Substitutions in a minibinder against a bacterial integron cassette protein

The target is an integron cassette protein from bacteria. All structures and binding effects here are computed predictions, not measurements.

Target sequence: MNSKKPGASISPVEVVQIFGDGLQIRTHQGEFFLSYDDFPWFLDAPVGALRNVEEPAPGHFHWPELDVDLTDEMLAHPERFPLKSRL

Starting design: SPSPYQWRFLENKVRKKMLEYMDDYGSEEDLVLALKQIARMIFPEFTEREVNAVVDKVARDIFN

In silico complex, binder last:
Amino acid sequence: MNSKKPGASISPVEVVQIFGDGLQIRTHQGEFFLSYDDFPWFLDAPVGALRNVEEPAPGHFHWPELDVDLTDEMLAHPERFPLKSRL
Amino acid sequence: SPSPYQWRFLENKVRKKMLEYMDDYGSEEDLVLALKQIARMIFPEFTEREVNAVVDKVARDIFN
């Protein structure tokens, strides 16, 4: 039995799939589609950067390579956050 | 209550954003108000008072 790489996937959040117009993620609240229209920081990001997501506090998500921070509320109600270009 | 790691994360994020945007607003006061609003939106684990205190502290560090 070969050992697994230590610490490789300790975050409950994960990127399920990446599409041409957005990315699908899974959290404890469910699955969300993050369109590039609503979340423009992800457009043209490398696949590895998009997949590298962490949860520094419950319901707070951070992409360290992109310096993007989102919350459960932003995933569920993107229309409530008019400063998207500056997050 | 937020951990020492979470406090450092908040302060580092605020500092990075303040330095990045320091010339984008008409005044320090406008920048500080905008960052308080942004940080309250993305750091639900902190109270409004806690967020505002960190933003004020970072502003003092950067702008004297």
């Amino acid at each position: 039995m070969n050992s697994k790489k230590p610490g490789a996937s300790i975050s409950p959040v994960e990127v399920v799939q990446i599409f041409g117009d957005g990315l699908q993620i899974r959290t404890h609240q469910g699955e969300f589609f993050l369109s590039y229209d609503d979340f423009p920081w992800f457009l043209d990001a490398p696949v590895g950067a998009l997949r590298n997501v962490e949860e520094p506090a419950p319901g707070h998500f951070h992409w360290p390579e992109l310096d993007v921070d989102l919350t459960d509320e932003m995933l569920a109600h993107p229309e409530r956050f008019p400063l998207k270009s500056r997050l | 209550s937020p951990s020492p790691y979470q406090w450092r994360f908040l302060e580092n994020k605020v500092r990075k954003k303040m330095l990045e945007y320091m010339d984008d607003y008409g005044s320090e006061e406008d920048l500080v108000l905008a960052l308080k609003q942004i940080a309250r939106m993305i750091f639900p684990e902190f109270t409004e008072r806690e967020v505002n205190a960190v933003v004020d502290k970072v502003a003092r560090d950067i702008f004297n």

In the starting design, helix 1 lays Tyr5 and Phe9 against target Pro56, while Lys13 and Lys16 pair with target Asp67. Helix 2 brings Ile38, Met41 and Ile42 to a hydrophobic patch including target Met74, Phe81 and Leu87. In the following loop, Phe43 and Glu45 meet target His60. Each variant is compared with the reference, the best design so far. Substitutions are always in the binder.

1. Problem: Do Phe9 to Leu, Tyr21 to Leu, Ile42 to Tyr and Glu45 to Ala together make a weaker binder? Solution: Yes, much weaker, by prediction. No reliable pose emerges. The original residues touch target Pro56, Arg86, Met74 and His60, respectively, so the damage could lie at several places.

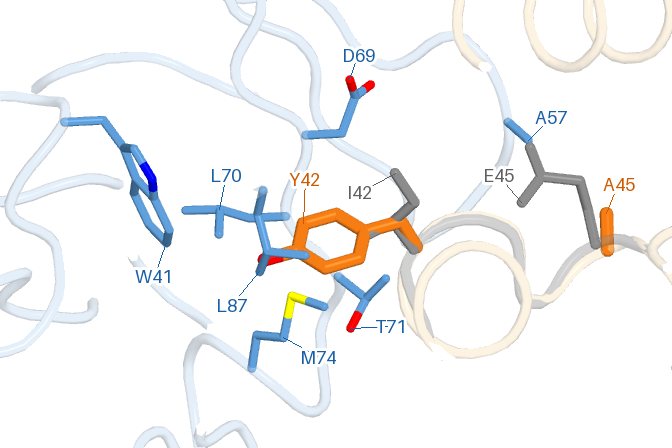
Ile42 to Tyr and Glu45 to Ala, overlaid on the reference pose near target Ala57, Asp69 and Met74, with old side chains gray, new ones orange and target residues blue. Here and below, any dashes link polar atoms that lie close in one sampled model; the text follows the consensus of the predictions, so the two can differ.

2. Problem: Does Glu45 to Met weaken or strengthen binding? Solution: It weakens predicted binding sharply, leaving the pose uncertain. Glu45 rests on target Ala57 and His60 and hydrogen bonds to the histidine. Methionine is a poor hydrogen-bond partner, which may explain the loss.

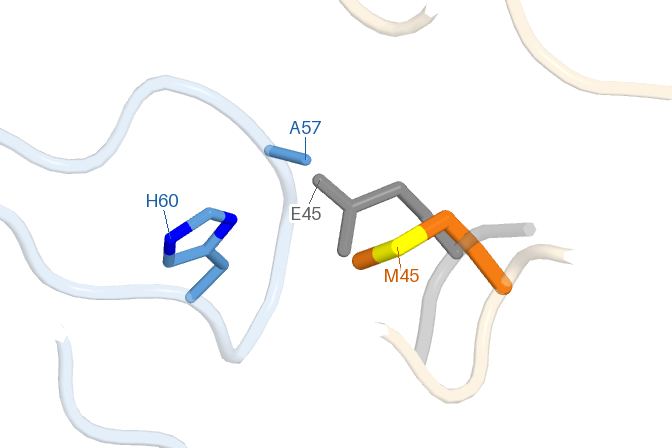
Glu45 to Met beside target Ala57 and His60.

3. Problem: Does Ala39 to His, in helix 2, help or harm binding? Solution: It helps in the model and becomes the reference. Neither residue touches the target steadily, and binder Tyr21 loses its hydrogen bond to the target's Arg86 backbone, so the contacts leave this gain unexplained.

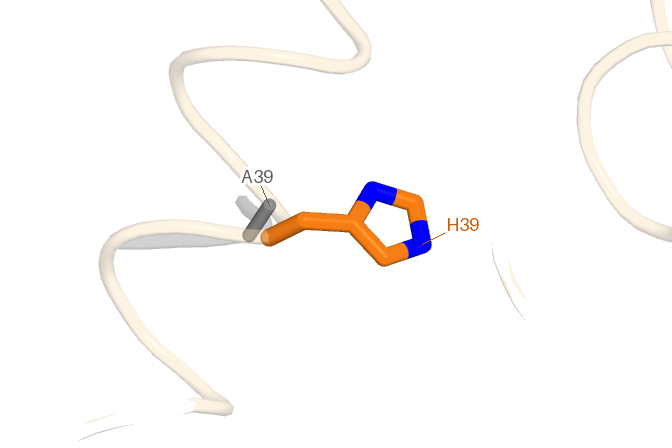
Ala39 to His, with no target residue near enough to draw.

4. Problem: Would Phe43 to Glu be a gain or a loss? Solution: A large predicted loss, with no dependable pose. Phe43 lies against target His60, and a charged carboxylate probably cannot replace that broad nonpolar face.

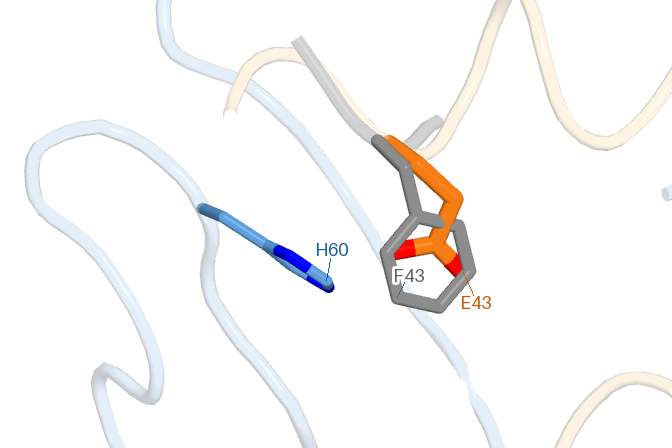
Phe43 to Glu, overlaid on the reference pose beside target His60.

5. Problem: Does the Phe43 to Tyr variant retain less affinity than the reference? Solution: Yes, far less is predicted, and the pose is unresolved. Tyrosine keeps the ring that meets target His60, so the site may lack room or a partner for the added hydroxyl.

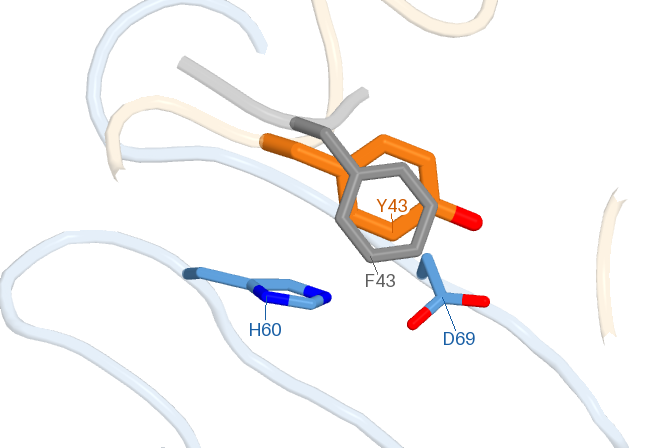
Phe43 to Tyr near target His60 and Asp69.

6. Problem: Is Lys16 to Arg expected to keep, gain or lose binding? Solution: It is likely to gain, and is carried forward. In the outgoing reference Lys16 only leans on target Asp67, whereas arginine forms a salt bridge. Its longer reach and forked tip plausibly suit the carboxylate better.

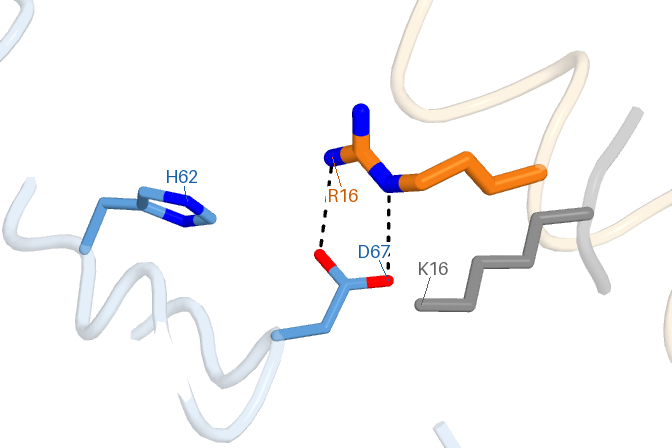
Lys16 to Arg near target His62 and Asp67.

7. Problem: Does Met41 to Ile make a weaker binder? Solution: Yes, the prediction is far weaker. Isoleucine keeps methionine's contact with target Phe81 and adds one with Met74, so the contacts do not account for the drop.

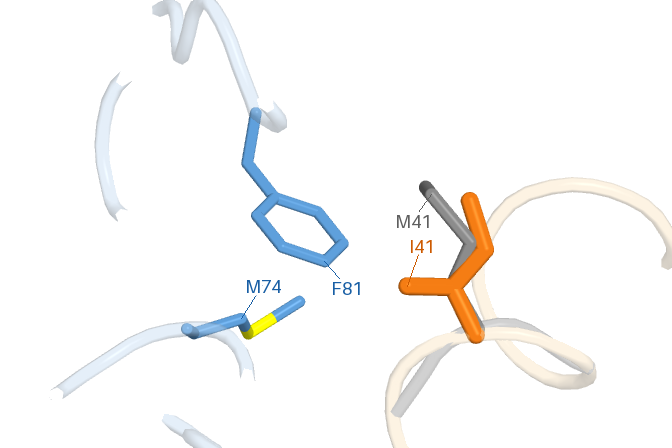
Met41 to Ile beside target Met74 and Phe81.

8. Problem: Does Tyr21 to Lys weaken or strengthen binding? Solution: It greatly weakens modelled binding, and no convincing pose remains. Tyr21 now sits against target Leu87. A slender, charged lysine presumably covers that hydrophobic side chain poorly.

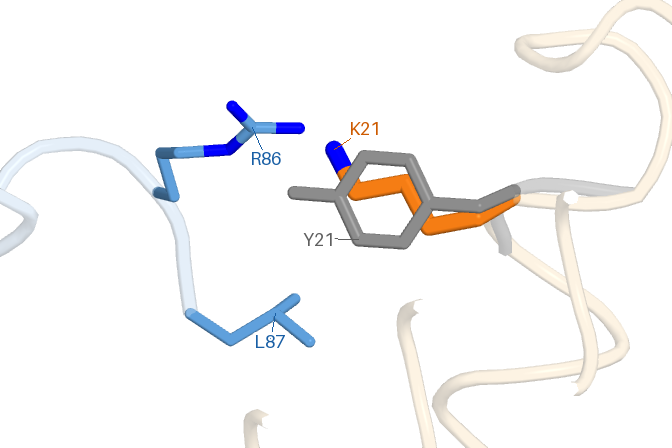
Tyr21 to Lys, overlaid on the reference pose near target Arg86 and Leu87.

9. Problem: Do Asp30 to Glu, Ile38 to Gln, Met41 to Ile and Asn52 to Asp together help or harm? Solution: They help predicted binding, and all four enter the reference. Gln38 keeps the contact with target Leu87 and adds Ser85, Ile41 stays on target Phe81, and positions 30 and 52 make no lasting contact. Binder His39 now reaches target Leu87, while binder Lys17 touches target Asp67 and hydrogen bonds to the Arg86 backbone. No single substitution can be credited, and Ile41, harmful alone, apparently depends on its company.

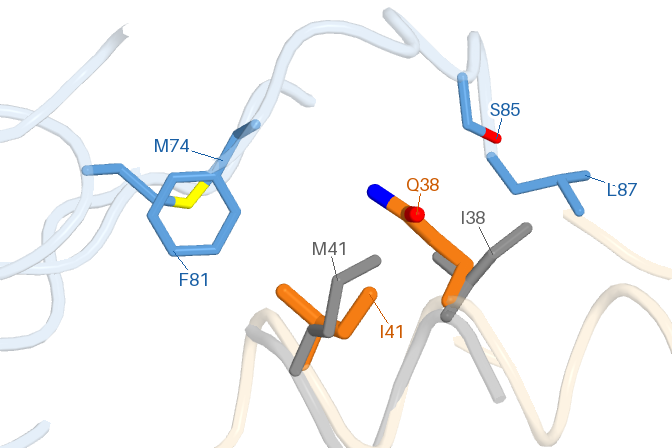
Met41 to Ile and Ile38 to Gln among target Met74, Phe81, Ser85 and Leu87.

10. Problem: Would Arg16 to Tyr be a gain or a loss? Solution: A heavy computed loss, without a trustworthy pose. Neutral tyrosine cannot reproduce the salt bridge to target Asp67, suggesting that positive charge matters here.

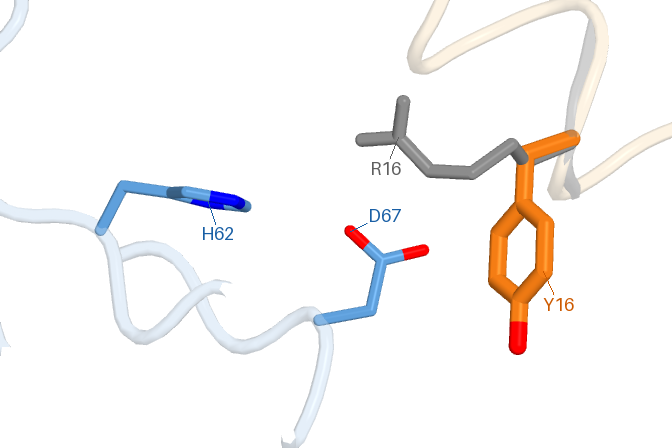
Arg16 to Tyr, overlaid on the reference pose near target His62 and Asp67.

11. Problem: With Tyr5 to Phe, Tyr21 to Leu, Ala34 to Asp and Phe43 to Met, does the variant retain less affinity? Solution: Yes, much less in the model, which finds no firm pose. The replaced tyrosines touch target Pro56 and Leu87, Ala34 grazes Leu87, and Phe43 meets target His60. Their separate effects cannot be untangled.

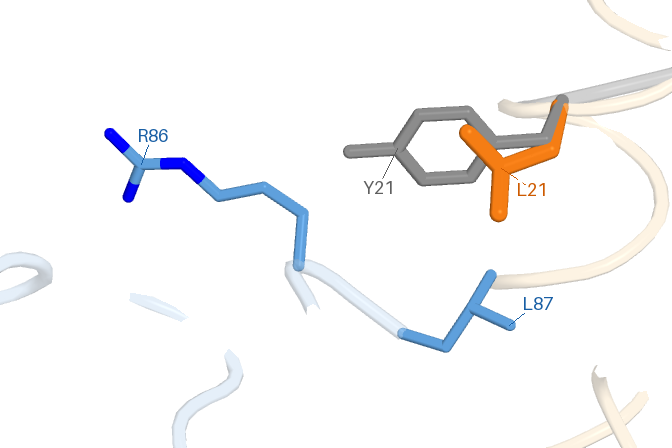
Tyr21 to Leu, overlaid on the reference pose beside target Arg86 and Leu87.

12. Problem: Is Ile42 to Lys expected to keep, gain or lose binding? Solution: It is likely to lose a great deal. Ile42 nestles against target Asp69 and Met74. Lysine keeps Asp69 but leaves Met74 for Leu87, hydrogen bonding to its backbone, while binder Lys13 loses its salt bridge and hydrogen bond to target Asp67. A charge here seems to disturb both packing and nearby pairing.

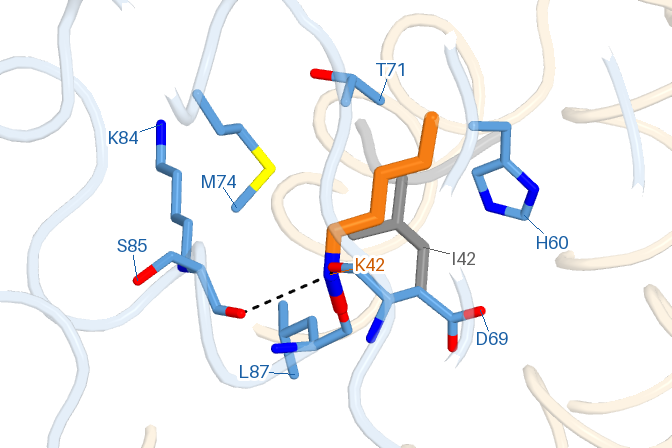
Ile42 to Lys among target Asp69, Met74 and Leu87.

13. Problem: Does Lys13 to Arg make a weaker binder? Solution: Yes, a far weaker one is predicted. Lys13 bridges target Asp67 and Asp69 and hydrogen bonds to the Asp67 backbone. Arginine keeps Asp69 but trades Asp67 for the target's Leu87 backbone, and binder Gln38 and His39 lose contacts with target Ser85 and Leu87, respectively. Shape appears to matter as well as charge.

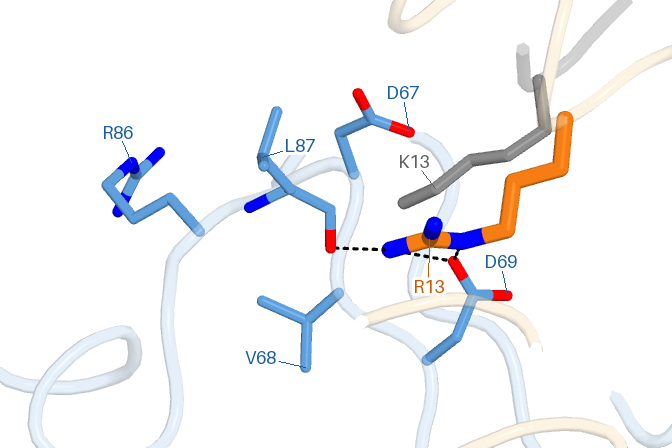
Lys13 to Arg near target Asp67, Asp69 and Leu87.

14. Problem: Do Gln6 to Met, Lys13 to Asn, Ile42 to Tyr and Phe43 to His together weaken or strengthen binding? Solution: They weaken it severely in the prediction, leaving no settled pose. Asparagine cannot form Lys13's salt bridges, and the residues meeting target Met74 and His60 change too, so the cause is not isolated.

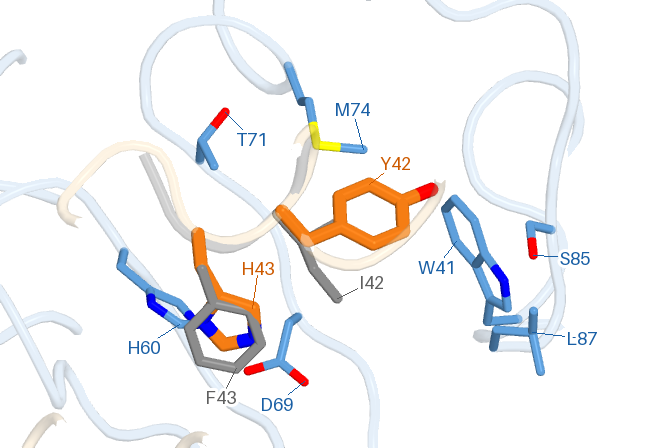
Ile42 to Tyr and Phe43 to His, overlaid on the reference pose near target His60, Asp69 and Met74.

15. Problem: Does Gln6 to Trp help or harm? Solution: It harms predicted binding badly. Gln6 only brushes target Pro56, Ala57 and Pro58. Tryptophan presses on target Ala57 and His60, and the binder shifts, losing Lys13's salt bridge to target Asp67 and the contacts of Gln38 with target Ser85 and His39 with target Leu87. The bulky ring probably levers it out of place.

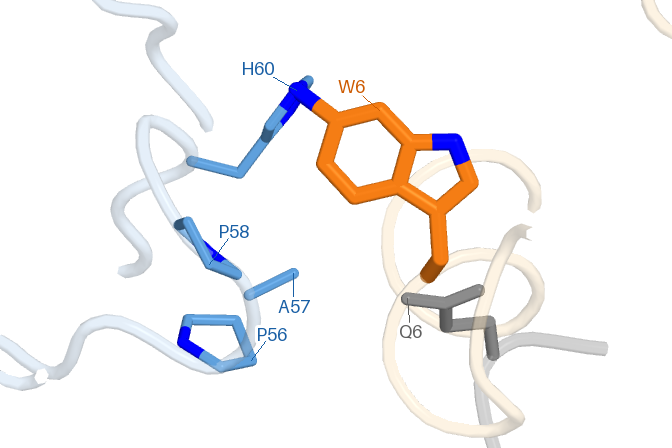
Gln6 to Trp beside target Pro56, Ala57, Pro58 and His60.

16. Problem: Would Tyr21 to Leu alone be a gain or a loss? Solution: A loss in modelled binding, though milder than with lysine. Leucine keeps target Leu87 and adds Arg86, but binder Lys17 lets go of target Asp67, and binder Leu35 of Leu87. The tyrosine ring may support its neighbours' contacts.

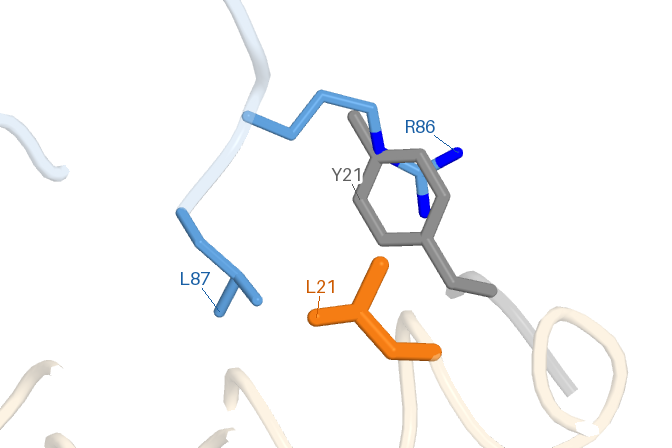
Tyr21 to Leu beside target Arg86 and Leu87.

17. Problem: Does the Phe9 to Asp variant retain less affinity? Solution: Yes, far less is expected, and no credible pose appears. Phe9 covers target Pro56 and His62. Aspartate removes that ring packing and may be repelled by nearby target acids.

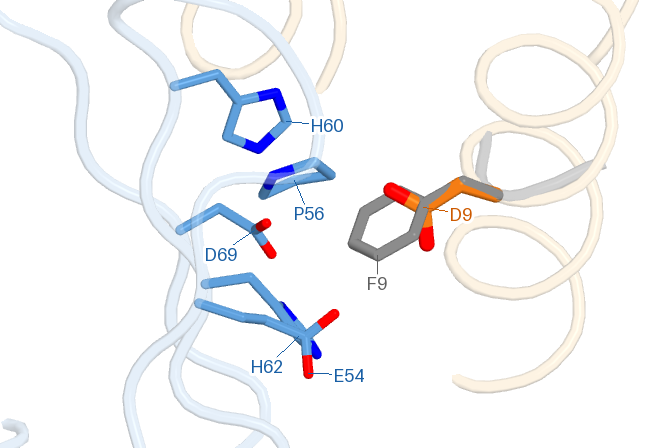
Phe9 to Asp, overlaid on the reference pose near target Glu54, Pro56, His62 and Asp69.

18. Problem: Is Glu45 to Tyr expected to keep, gain or lose binding? Solution: It is likely to keep it, so the reference stands. Tyrosine preserves the packing on target Ala57 and His60 and the hydrogen bond to His60, which binder Phe9 now also touches. Given the methionine result, hydrogen bonding seems more important here than charge.

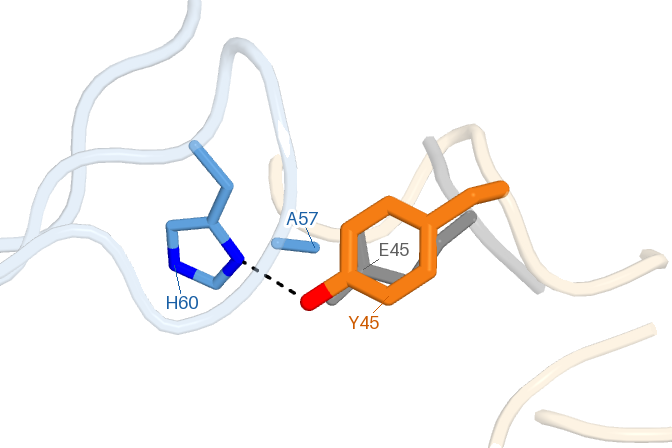
Glu45 to Tyr beside target Ala57 and His60.

19. Problem: Do Lys17 to Arg, Ala34 to Met, Ile41 to Leu and Glu45 to Tyr together make a weaker binder? Solution: Not weaker, just about equivalent by prediction, and they are not kept. Arg17 retains the salt bridge to target Asp67 and hydrogen bonds to the Asp67 and Leu87 backbones, but approaches the like-charged target Arg86. Leu41 and Tyr45 preserve their predecessors' contacts, and Met34 makes no steady one. Binder Lys13 gains a hydrogen bond to target Leu87's backbone, while Tyr21 and Leu35 lose that residue. Gains and losses may cancel.

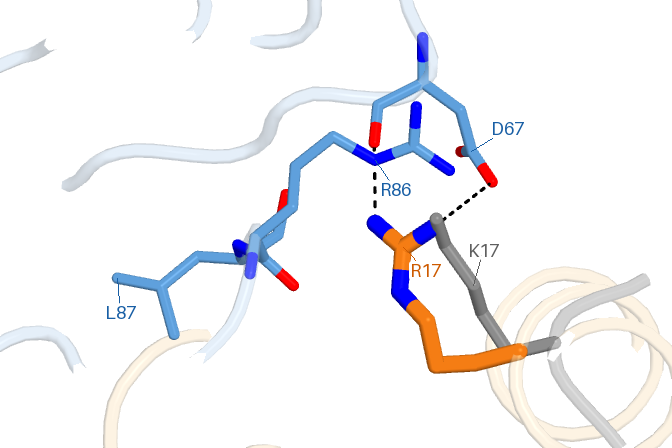
Lys17 to Arg among target Asp67, Arg86 and Leu87.

The best design overall is variant 9, carrying Lys16 to Arg, Asp30 to Glu, Ile38 to Gln, Ala39 to His, Met41 to Ile and Asn52 to Asp. It is predicted to bind far better than the start, with a confidently modelled interface.

Final design: SPSPYQWRFLENKVRRKMLEYMDDYGSEEELVLALKQQHRIIFPEFTEREVDAVVDKVARDIFN

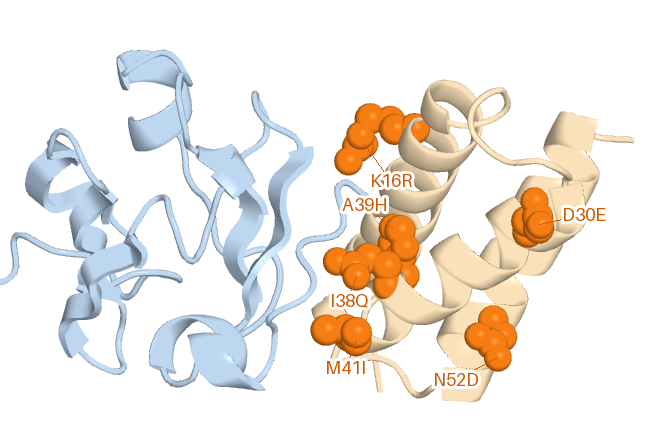
The final complex, with the target pale blue, the binder pale orange and side chains differing from the start as orange spheres.

The predictions favor positive charges on helix 1 facing target Asp67 and Asp69: lysine at 13, arginine at 16 and apparently either at 17. They favor Phe9 over target Pro56 and His62, Tyr21 on target Leu87, and hydrophobic residues at 41 and 42 against target Phe81 and Met74, though the choice at 41 depends on context. At target His60, they favor phenylalanine at 43 and a hydrogen-bonding glutamate or tyrosine at 45. They disfavor charges at 9, 21, 42 and 43, tryptophan's bulk at 6, and even the conservative-looking Lys13 to Arg and Phe43 to Tyr.